Minibinder variants against a Clostridium single-stranded DNA-binding protein

A phenylalanine on the first strand of the target lies in the middle of the site, where a helix and a strand of the binder meet it. The target is a single-stranded DNA-binding protein from an unclassified Clostridium, possibly one domain of it, and the binder has 70 residues. All structures and outcomes here come from computation, not experiment, so every statement about binding is a prediction.

Target sequence: MNEVFIIGKIITEVKFNFILKSKHISVSRFKIMTVYDKQEINITAYDEMADYVYVNIKQGNFVMINGYLKNDGVVLKDIEKKII

Starting binder sequence: DKIDEIAKEMFKKALKKAIEIARKYFGNAKITPTKLKPGAIIQVRQESPNKVIITAYQKGKTQELELKKN

Here is the predicted structure of the unmutated complex.
Amino acid sequence: MNEVFIIGKIITEVKFNFILKSKHISVSRFKIMTVYDKQEINITAYDEMADYVYVNIKQGNFVMINGYLKNDGVVLKDIEKKII
Amino acid sequence: DKIDEIAKEMFKKALKKAIEIARKYFGNAKITPTKLKPGAIIQVRQESPNKVIITAYQKGKTQELELKKN
Repeated sequence: MNEVFIIGKIITEVKFNFILKSKHISVSRFKIMTVYDKQEINITAYDEMADYVYVNIKQGNFVMINGYLKNDGVVLKDIEKKII
Repeated sequence: DKIDEIAKEMFKKALKKAIEIARKYFGNAKITPTKLKPGAIIQVRQESPNKVIITAYQKGKTQELELKKN
């Protein structure tokens, strides 16, 4: 088990792609910049989460994410945004 | 200043959720109260079958909270 929580701002648009369209297997990718230290972290979401973030998450949103730490980024498990 | 308040609130919420994750695996894990300074990254890592480490990262500094299975 290796989970992470990250607090920051969405600094890119959410990029969406189908991996296998007939099975509705999809991926969304975006980048978050952390509060305080301004570290840039790549976030990848799959399937239902990919659909959700593509529809609901915009550049500039302030968020708390929960995910699984991987070699090249974070795989999204959950996301909460705060309206500023 | 509004962003700072929101970031601190989100950190507290994230820490609470991290502790809940650790407790879900250990049930009655003993947690020592520790004031963690607000940061942007919290990691929940299982170090052994009986130990979970919660680490809060802030530029150049780390803070750890240990949960052990009784």

That phenylalanine is target F5. In the starting model, binder helix 1 lies across it and target I7, F62 and M64, while binder strand 2 pairs with the target backbone at M1, E3, F5 and I7. Each variant is made from the running best, initially the starting binder, and compared with it. Mutations always refer to the binder, and target residues are marked as such.

Variant 1. A40G+Q58R is favored by the calculation. On strand 2, G40 keeps the backbone hydrogen bond to target I7 but gives up alanine's packing on target T34 and V35. On strand 3, Q58 only grazes target D37, whereas R58 rests against target Y36. Binder D4 and A7 also reach that tyrosine, and binder F11 meets target I7. Removing a methyl group may let the binder settle closer, and arginine suits an aromatic face, but the two effects are not separated. Both mutations carry forward.

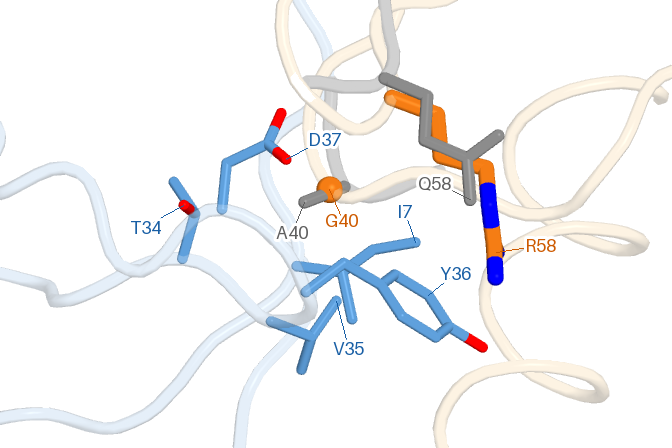
A40G+Q58R beside target I7, T34, V35, Y36 and D37, with old side chains in gray, new ones in orange and target residues in blue. In every panel, a dashed line is a polar contact in that particular model; the text follows the consensus of the predictions, so the two can differ.

Variant 2. M10Y+P38F is disfavored. In helix 1, Y10 covers the same patch as methionine (target I7, F62, V63, M64 and K82) and adds a hydrogen bond to the target K82 backbone. In the loop, F38 loses proline's contact with target Y36, and the salt bridge from binder K17 to target E80 also goes. A rigid ring may fit the patch poorly, though the loop mutation could equally be responsible.

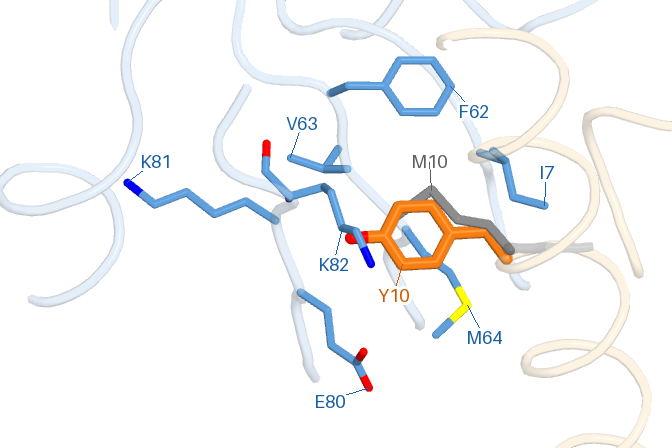
M10Y with target I7, F62, V63, M64 and E80 to K82.

Variant 3. The calculation strongly disfavors A14F+A18L+V44M. In the running best, both helix alanines lie against target F5, A14 also touches target M64, and V44 on strand 2 contacts target M1 while pairing with target E3. The variant has no reliable predicted placement, so its contacts cannot be read. Three larger side chains plausibly overfill the space around the target's first strand.

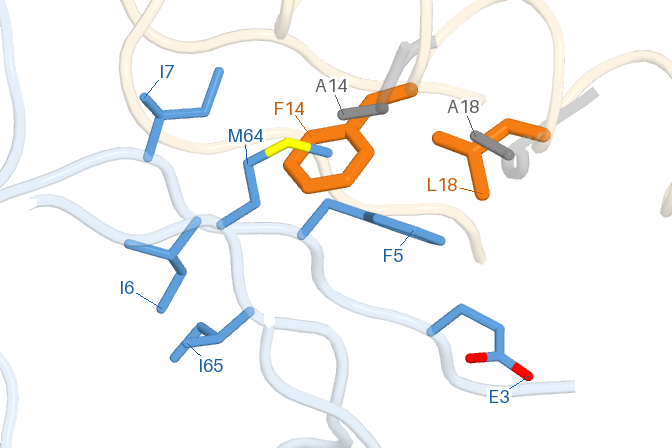
A14F+A18L with target E3, F5, I6, I7, M64 and I65.

Variant 4. A7V+G39P+R45K is strongly disfavored. In helix 1, V7 keeps alanine's contact with target Y36 but trades target V35 for I7. Loop position 39 and strand position 45 barely reach the target before or after. Binder M10, F11 and A14 lose target V63, I7 and M64, respectively. Branched valine may displace the helix, or proline may strain the loop leading into the paired strand.

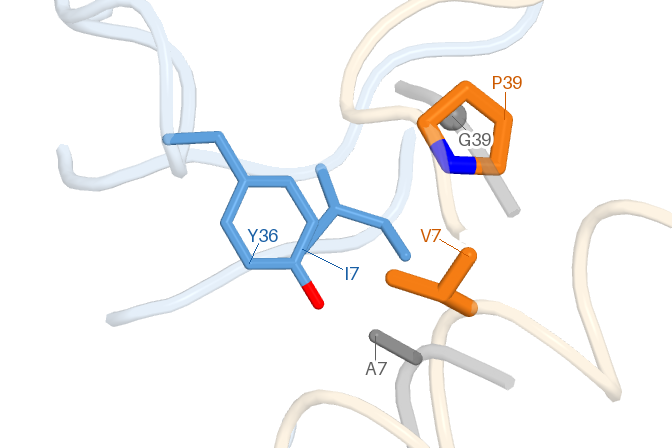
A7V+G39P near target I7 and Y36, with the old binder laid onto the new pose.

Variant 5. I3L+K17M leaves the calculated outcome essentially unchanged and is not kept. Near the start of the helix, L3 only brushes target F62, on which isoleucine packs. M17 preserves lysine's contacts with target F5 and M64 but cannot form its salt bridge to target E80. This suggests that the bridge is dispensable while a long side chain still covers the hydrophobic surface.

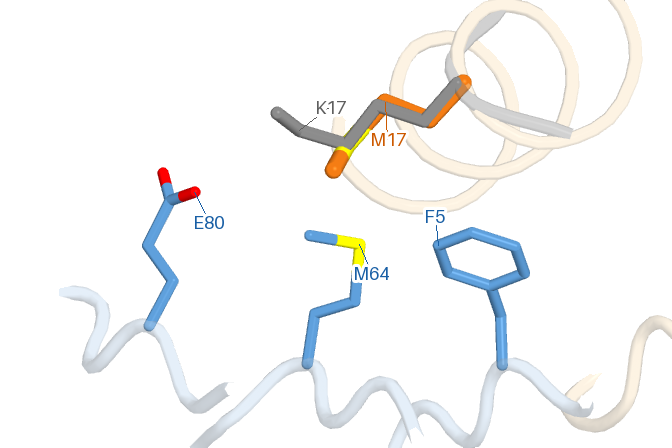
K17M with target F5, M64 and E80.

Variant 6. M10P+A14E+Y57W is heavily disfavored by the calculation. M10 and A14 normally sit on the hydrophobic face around target M64, while Y57 on strand 3 scarcely touches target D37. The model cannot place this variant with confidence. Proline would be expected to disrupt the helix, and glutamate would bring a charge against target F5; either could be enough.

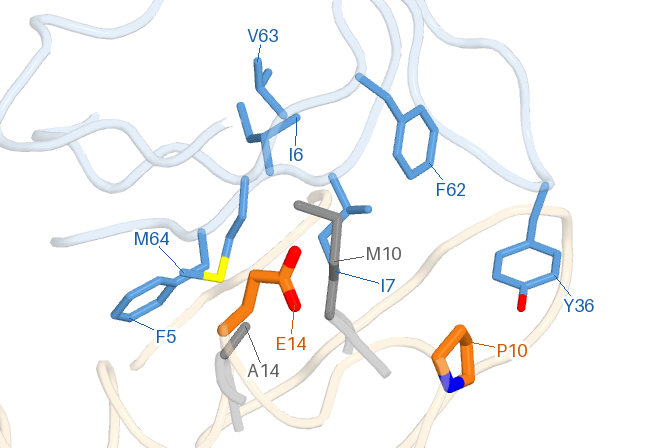
M10P+A14E near target F5, I6, I7, Y36 and F62 to M64, with the variant laid onto the earlier design's pose.

Variant 7. The calculation disfavors G40A+R58F. Restoring alanine recovers the packing on target T34 and V35, but F58 does not hold target Y36 as arginine does. Binder A7 and P38 also lose that tyrosine, and binder F11 loses target I7. Much of variant 1 is thus undone, consistent with the Y36 contacts being worth more than those of the alanine methyl group.

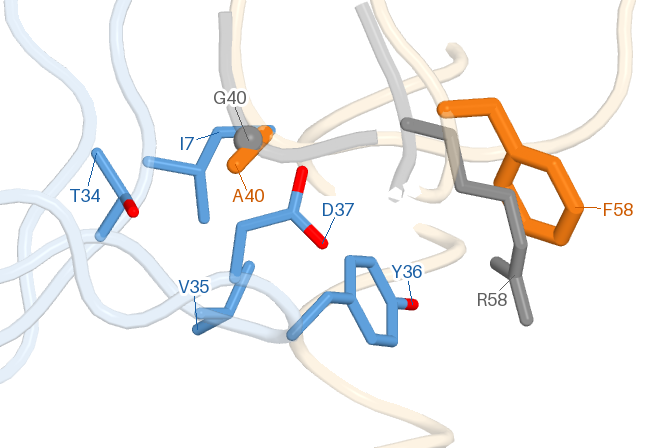
G40A+R58F with target I7 and T34 to D37.

Variant 8. D4E+K17R is neutral in the calculation and is not adopted. In the helix, E4 retains aspartate's hydrogen bond to target Y36 and adds packing against it. R17 stays on target F5, leaves target M64 and moves the salt bridge from target E80 to D78. Both mutations conserve charge, and the exchanged contacts appear to be of similar value.

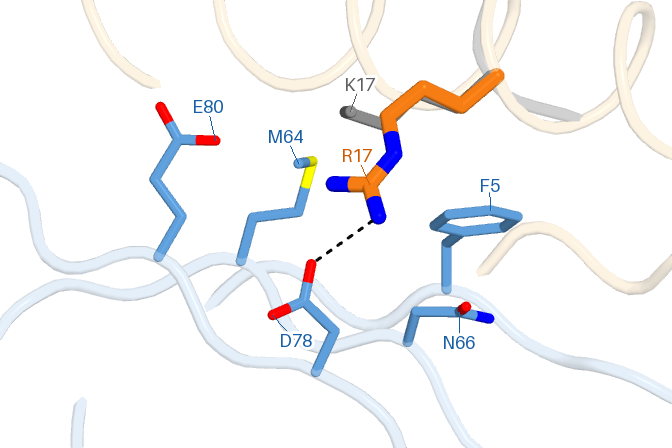
K17R with target F5, M64, N66, D78 and E80.

Variant 9. K17R+I41F is neither favored nor disfavored, and the running best stands. Here R17 keeps target F5 and M64 and bridges to both target D78 and E80. On strand 2, F41 remains against target I41 and exchanges target T34 for V4 and I6. This side of the strand seems to have room for a ring, but the added contacts bring no predicted benefit.

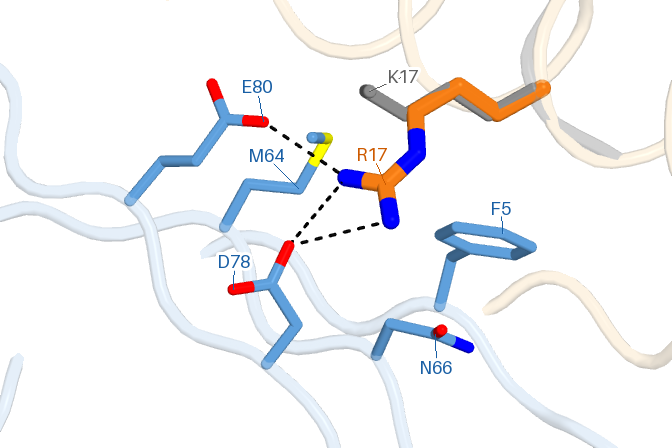
K17R beside target F5, M64, N66, D78 and E80.

Variant 10. A14D+Y25W+G60M is strongly disfavored. D14 occupies alanine's place against target F5 and M64. Further along the helix, W25 loses tyrosine's contact with target M1, while loop residue M60 gains a backbone hydrogen bond to target D37. Binder E9, F11 and K17 lose target K82, I7 and M64, respectively. A carboxylate on a hydrophobic surface is a likely cost, although it is not tested alone.

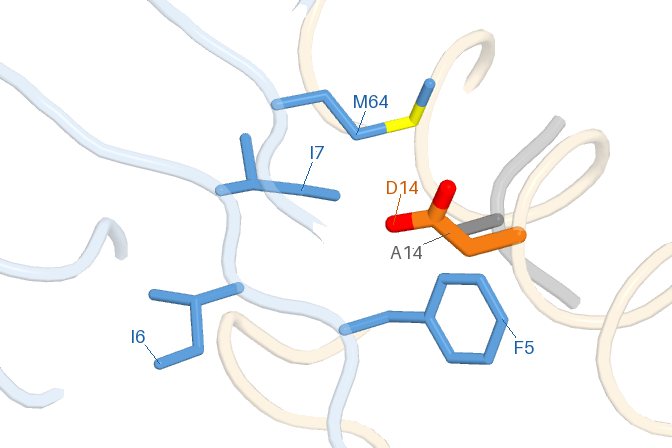
A14D with target F5, I6, I7 and M64.

Variant 11. The calculation weighs heavily against E9D+A14L. In the helix, the shorter D9 drops glutamate's salt bridge to target K82. L14 adds target I7 to alanine's contacts with target F5 and M64, but binder F11 loses target I7 and binder K17 loses target M64 and E80. Hydrophobic and acidic replacements at position 14 all occur in strongly disfavored variants, which points to size as the shared problem.

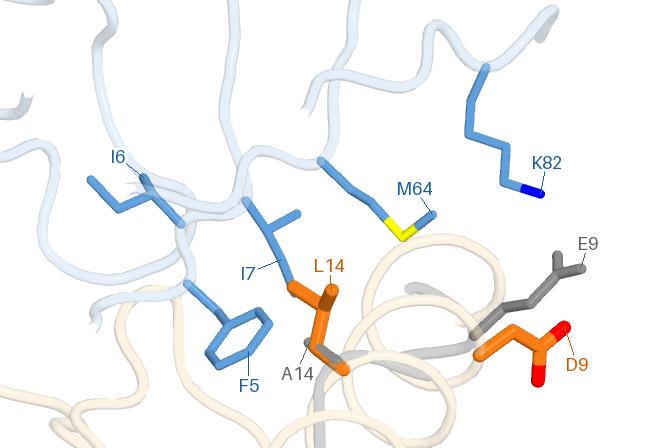
E9D+A14L with target F5, I6, I7, M64 and K82.

Variant 12. I6V+M10L+K59G is favored by the calculation. In the helix, V6 retains isoleucine's contacts with target F62, K82 and I84, and L10 keeps all of methionine's except target V63. Loop residue G59 preserves the backbone hydrogen bond to target D37, which needs no side chain. Binder K13 gains target M64, while binder F11 loses target I7 and K17 loses its salt bridge. Compact aliphatic residues may seat the helix better, but no single mutation can be credited. All three enter the running best.

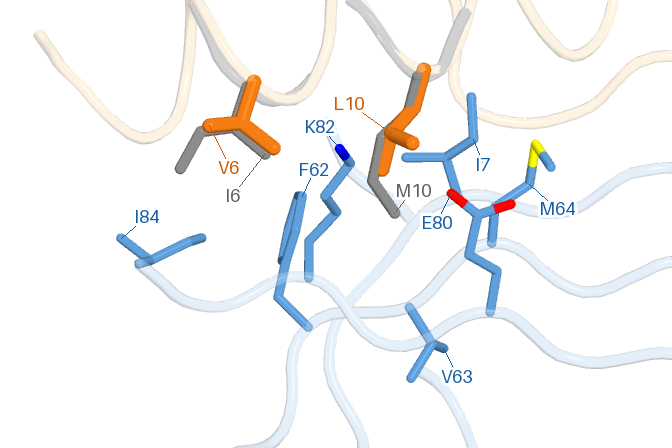
I6V+M10L with target I7, F62, V63, M64, E80, K82 and I84.

Variant 13. K17R+G39A makes no appreciable difference to the calculation and is set aside. R17 adds a salt bridge to target D78 while keeping lysine's packing on target F5 and M64. In the loop, A39 is as loosely associated with target I7, V35 and Y36 as glycine is. Binder D4 loses its hydrogen bond to target Y36, which may offset any gain.

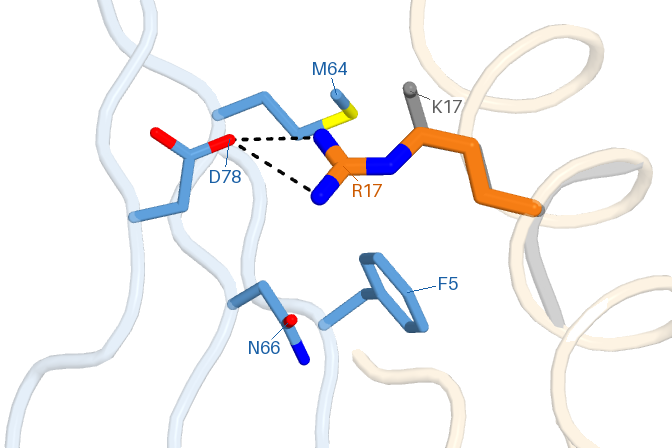
K17R with target F5, M64 and D78, and with target N66.

Variant 14. The calculation favors K17R+F26L. R17 again lies on target F5 and M64 and bridges to target D78. Neither phenylalanine nor leucine at helix position 26 makes steady contact with the target, although binder V52 regains a contact with target M1. Since K17R appears in three neutral variants, F26L may contribute through the binder's own packing, but the contacts do not settle this. Both mutations carry forward.

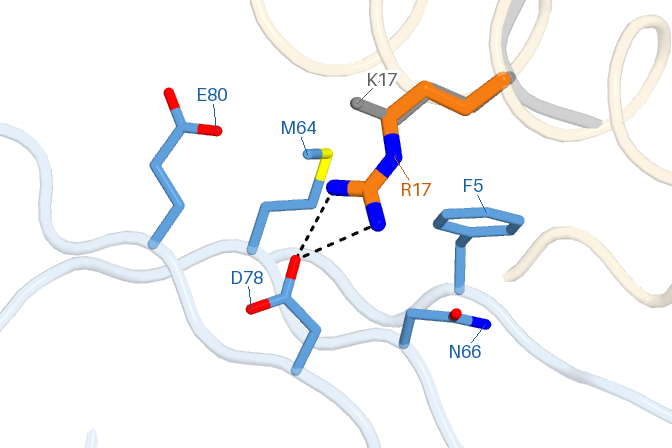
K17R among target F5, M64, N66, D78 and E80.

Variant 15. L10F+I42F is disfavored. F10 extends leucine's footprint to target V63, E80 and K81. On strand 2, F42 keeps the backbone hydrogen bond to target F5 and also packs against that residue, while neighboring binder I41 loses target T34 and I41. The added bulk may shift the strand. Together with variant 2, this suggests that position 10 prefers an aliphatic side chain, though neither ring is tested alone.

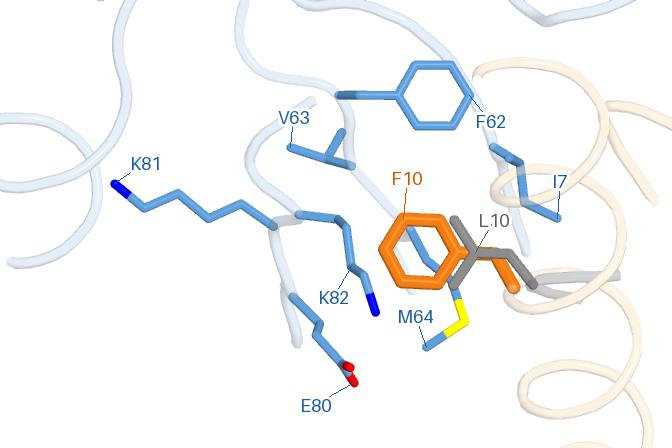
L10F with target I7, F62 to M64 and E80 to K82.

Variant 16. A18L+P38K is strongly disfavored by the calculation. L18 still contacts target F5, and loop residue K38 still contacts target Y36. However, binder R17 loses target M64 and D78, and binder K13 loses its packing on target E80. Leucine may wedge the helix away from target F5, in keeping with variant 3, and removing proline may also loosen the loop.

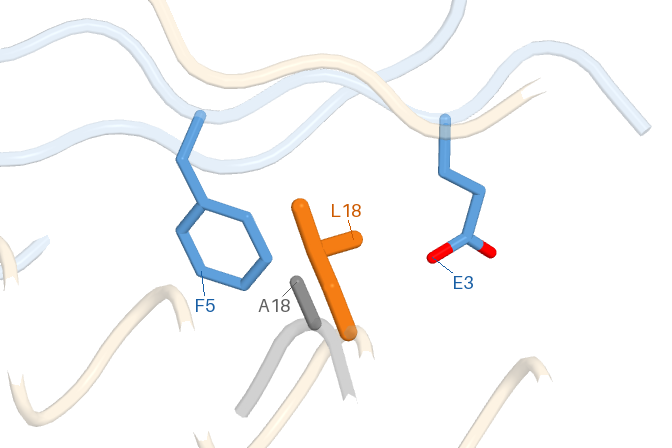
A18L with target E3 and F5.

Variant 17. I21V+Y25M+I41V comes out about level in the calculation and is not retained. In the helix, V21 keeps target E3 but loses target M1 and F5, and M25 loses target M1. On strand 2, V41 only skims target T34 and I41, where isoleucine packs. Binder R17 gains a hydrogen bond to target N66, while Q43 loses one to target N2. These outlying positions appear to tolerate smaller side chains.

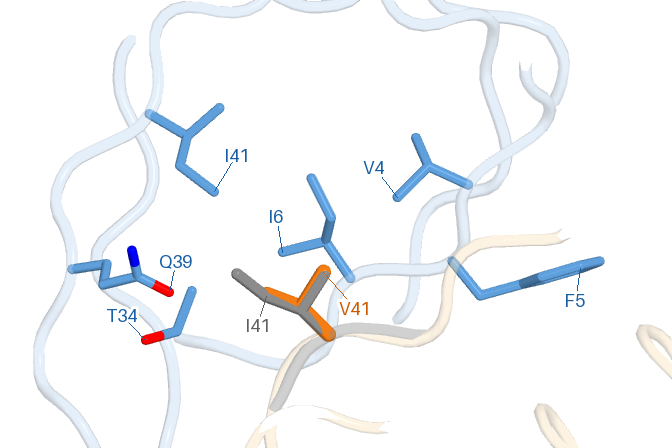
I41V with target V4, F5, I6, T34, Q39 and I41.

The overall best is variant 14, which carries I6V+M10L+K17R+F26L+A40G+Q58R+K59G. The calculation strongly favors it over the starting binder and predicts its interface with confidence.

Final binder sequence: DKIDEVAKELFKKALKRAIEIARKYLGNAKITPTKLKPGGIIQVRQESPNKVIITAYRGGKTQELELKKN

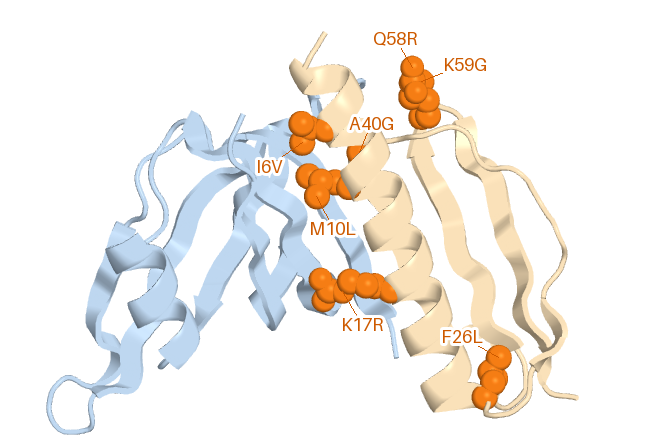
The whole final complex, with the target in pale blue, the binder in pale orange and side chains that differ from the start as orange spheres.

The predictions favor a binder that pairs a strand with the target's first strand, through binder positions 40, 42, 44 and 46, and lays a helix closely over target F5, I7, F62 and M64. On that helix they favor alanine at 14 and 18, compact aliphatic residues at 6 and 10, and a long side chain at 17. Around target Y36, the favored arrangement combines binder D4, A7, P38, G40 and R58. Binder E9, K13 and R17 complement target K82, E80 and D78 at the rim, although an extra salt bridge does not reliably help.

The predictions argue against larger or charged residues at binder position 14, leucine at 18, and aromatic rings or proline at 10. Binder positions 21 and 41 appear more forgiving. Because every variant combines mutations, these preferences are inferred, but they agree that a close fit over the hydrophobic face matters more than added contacts.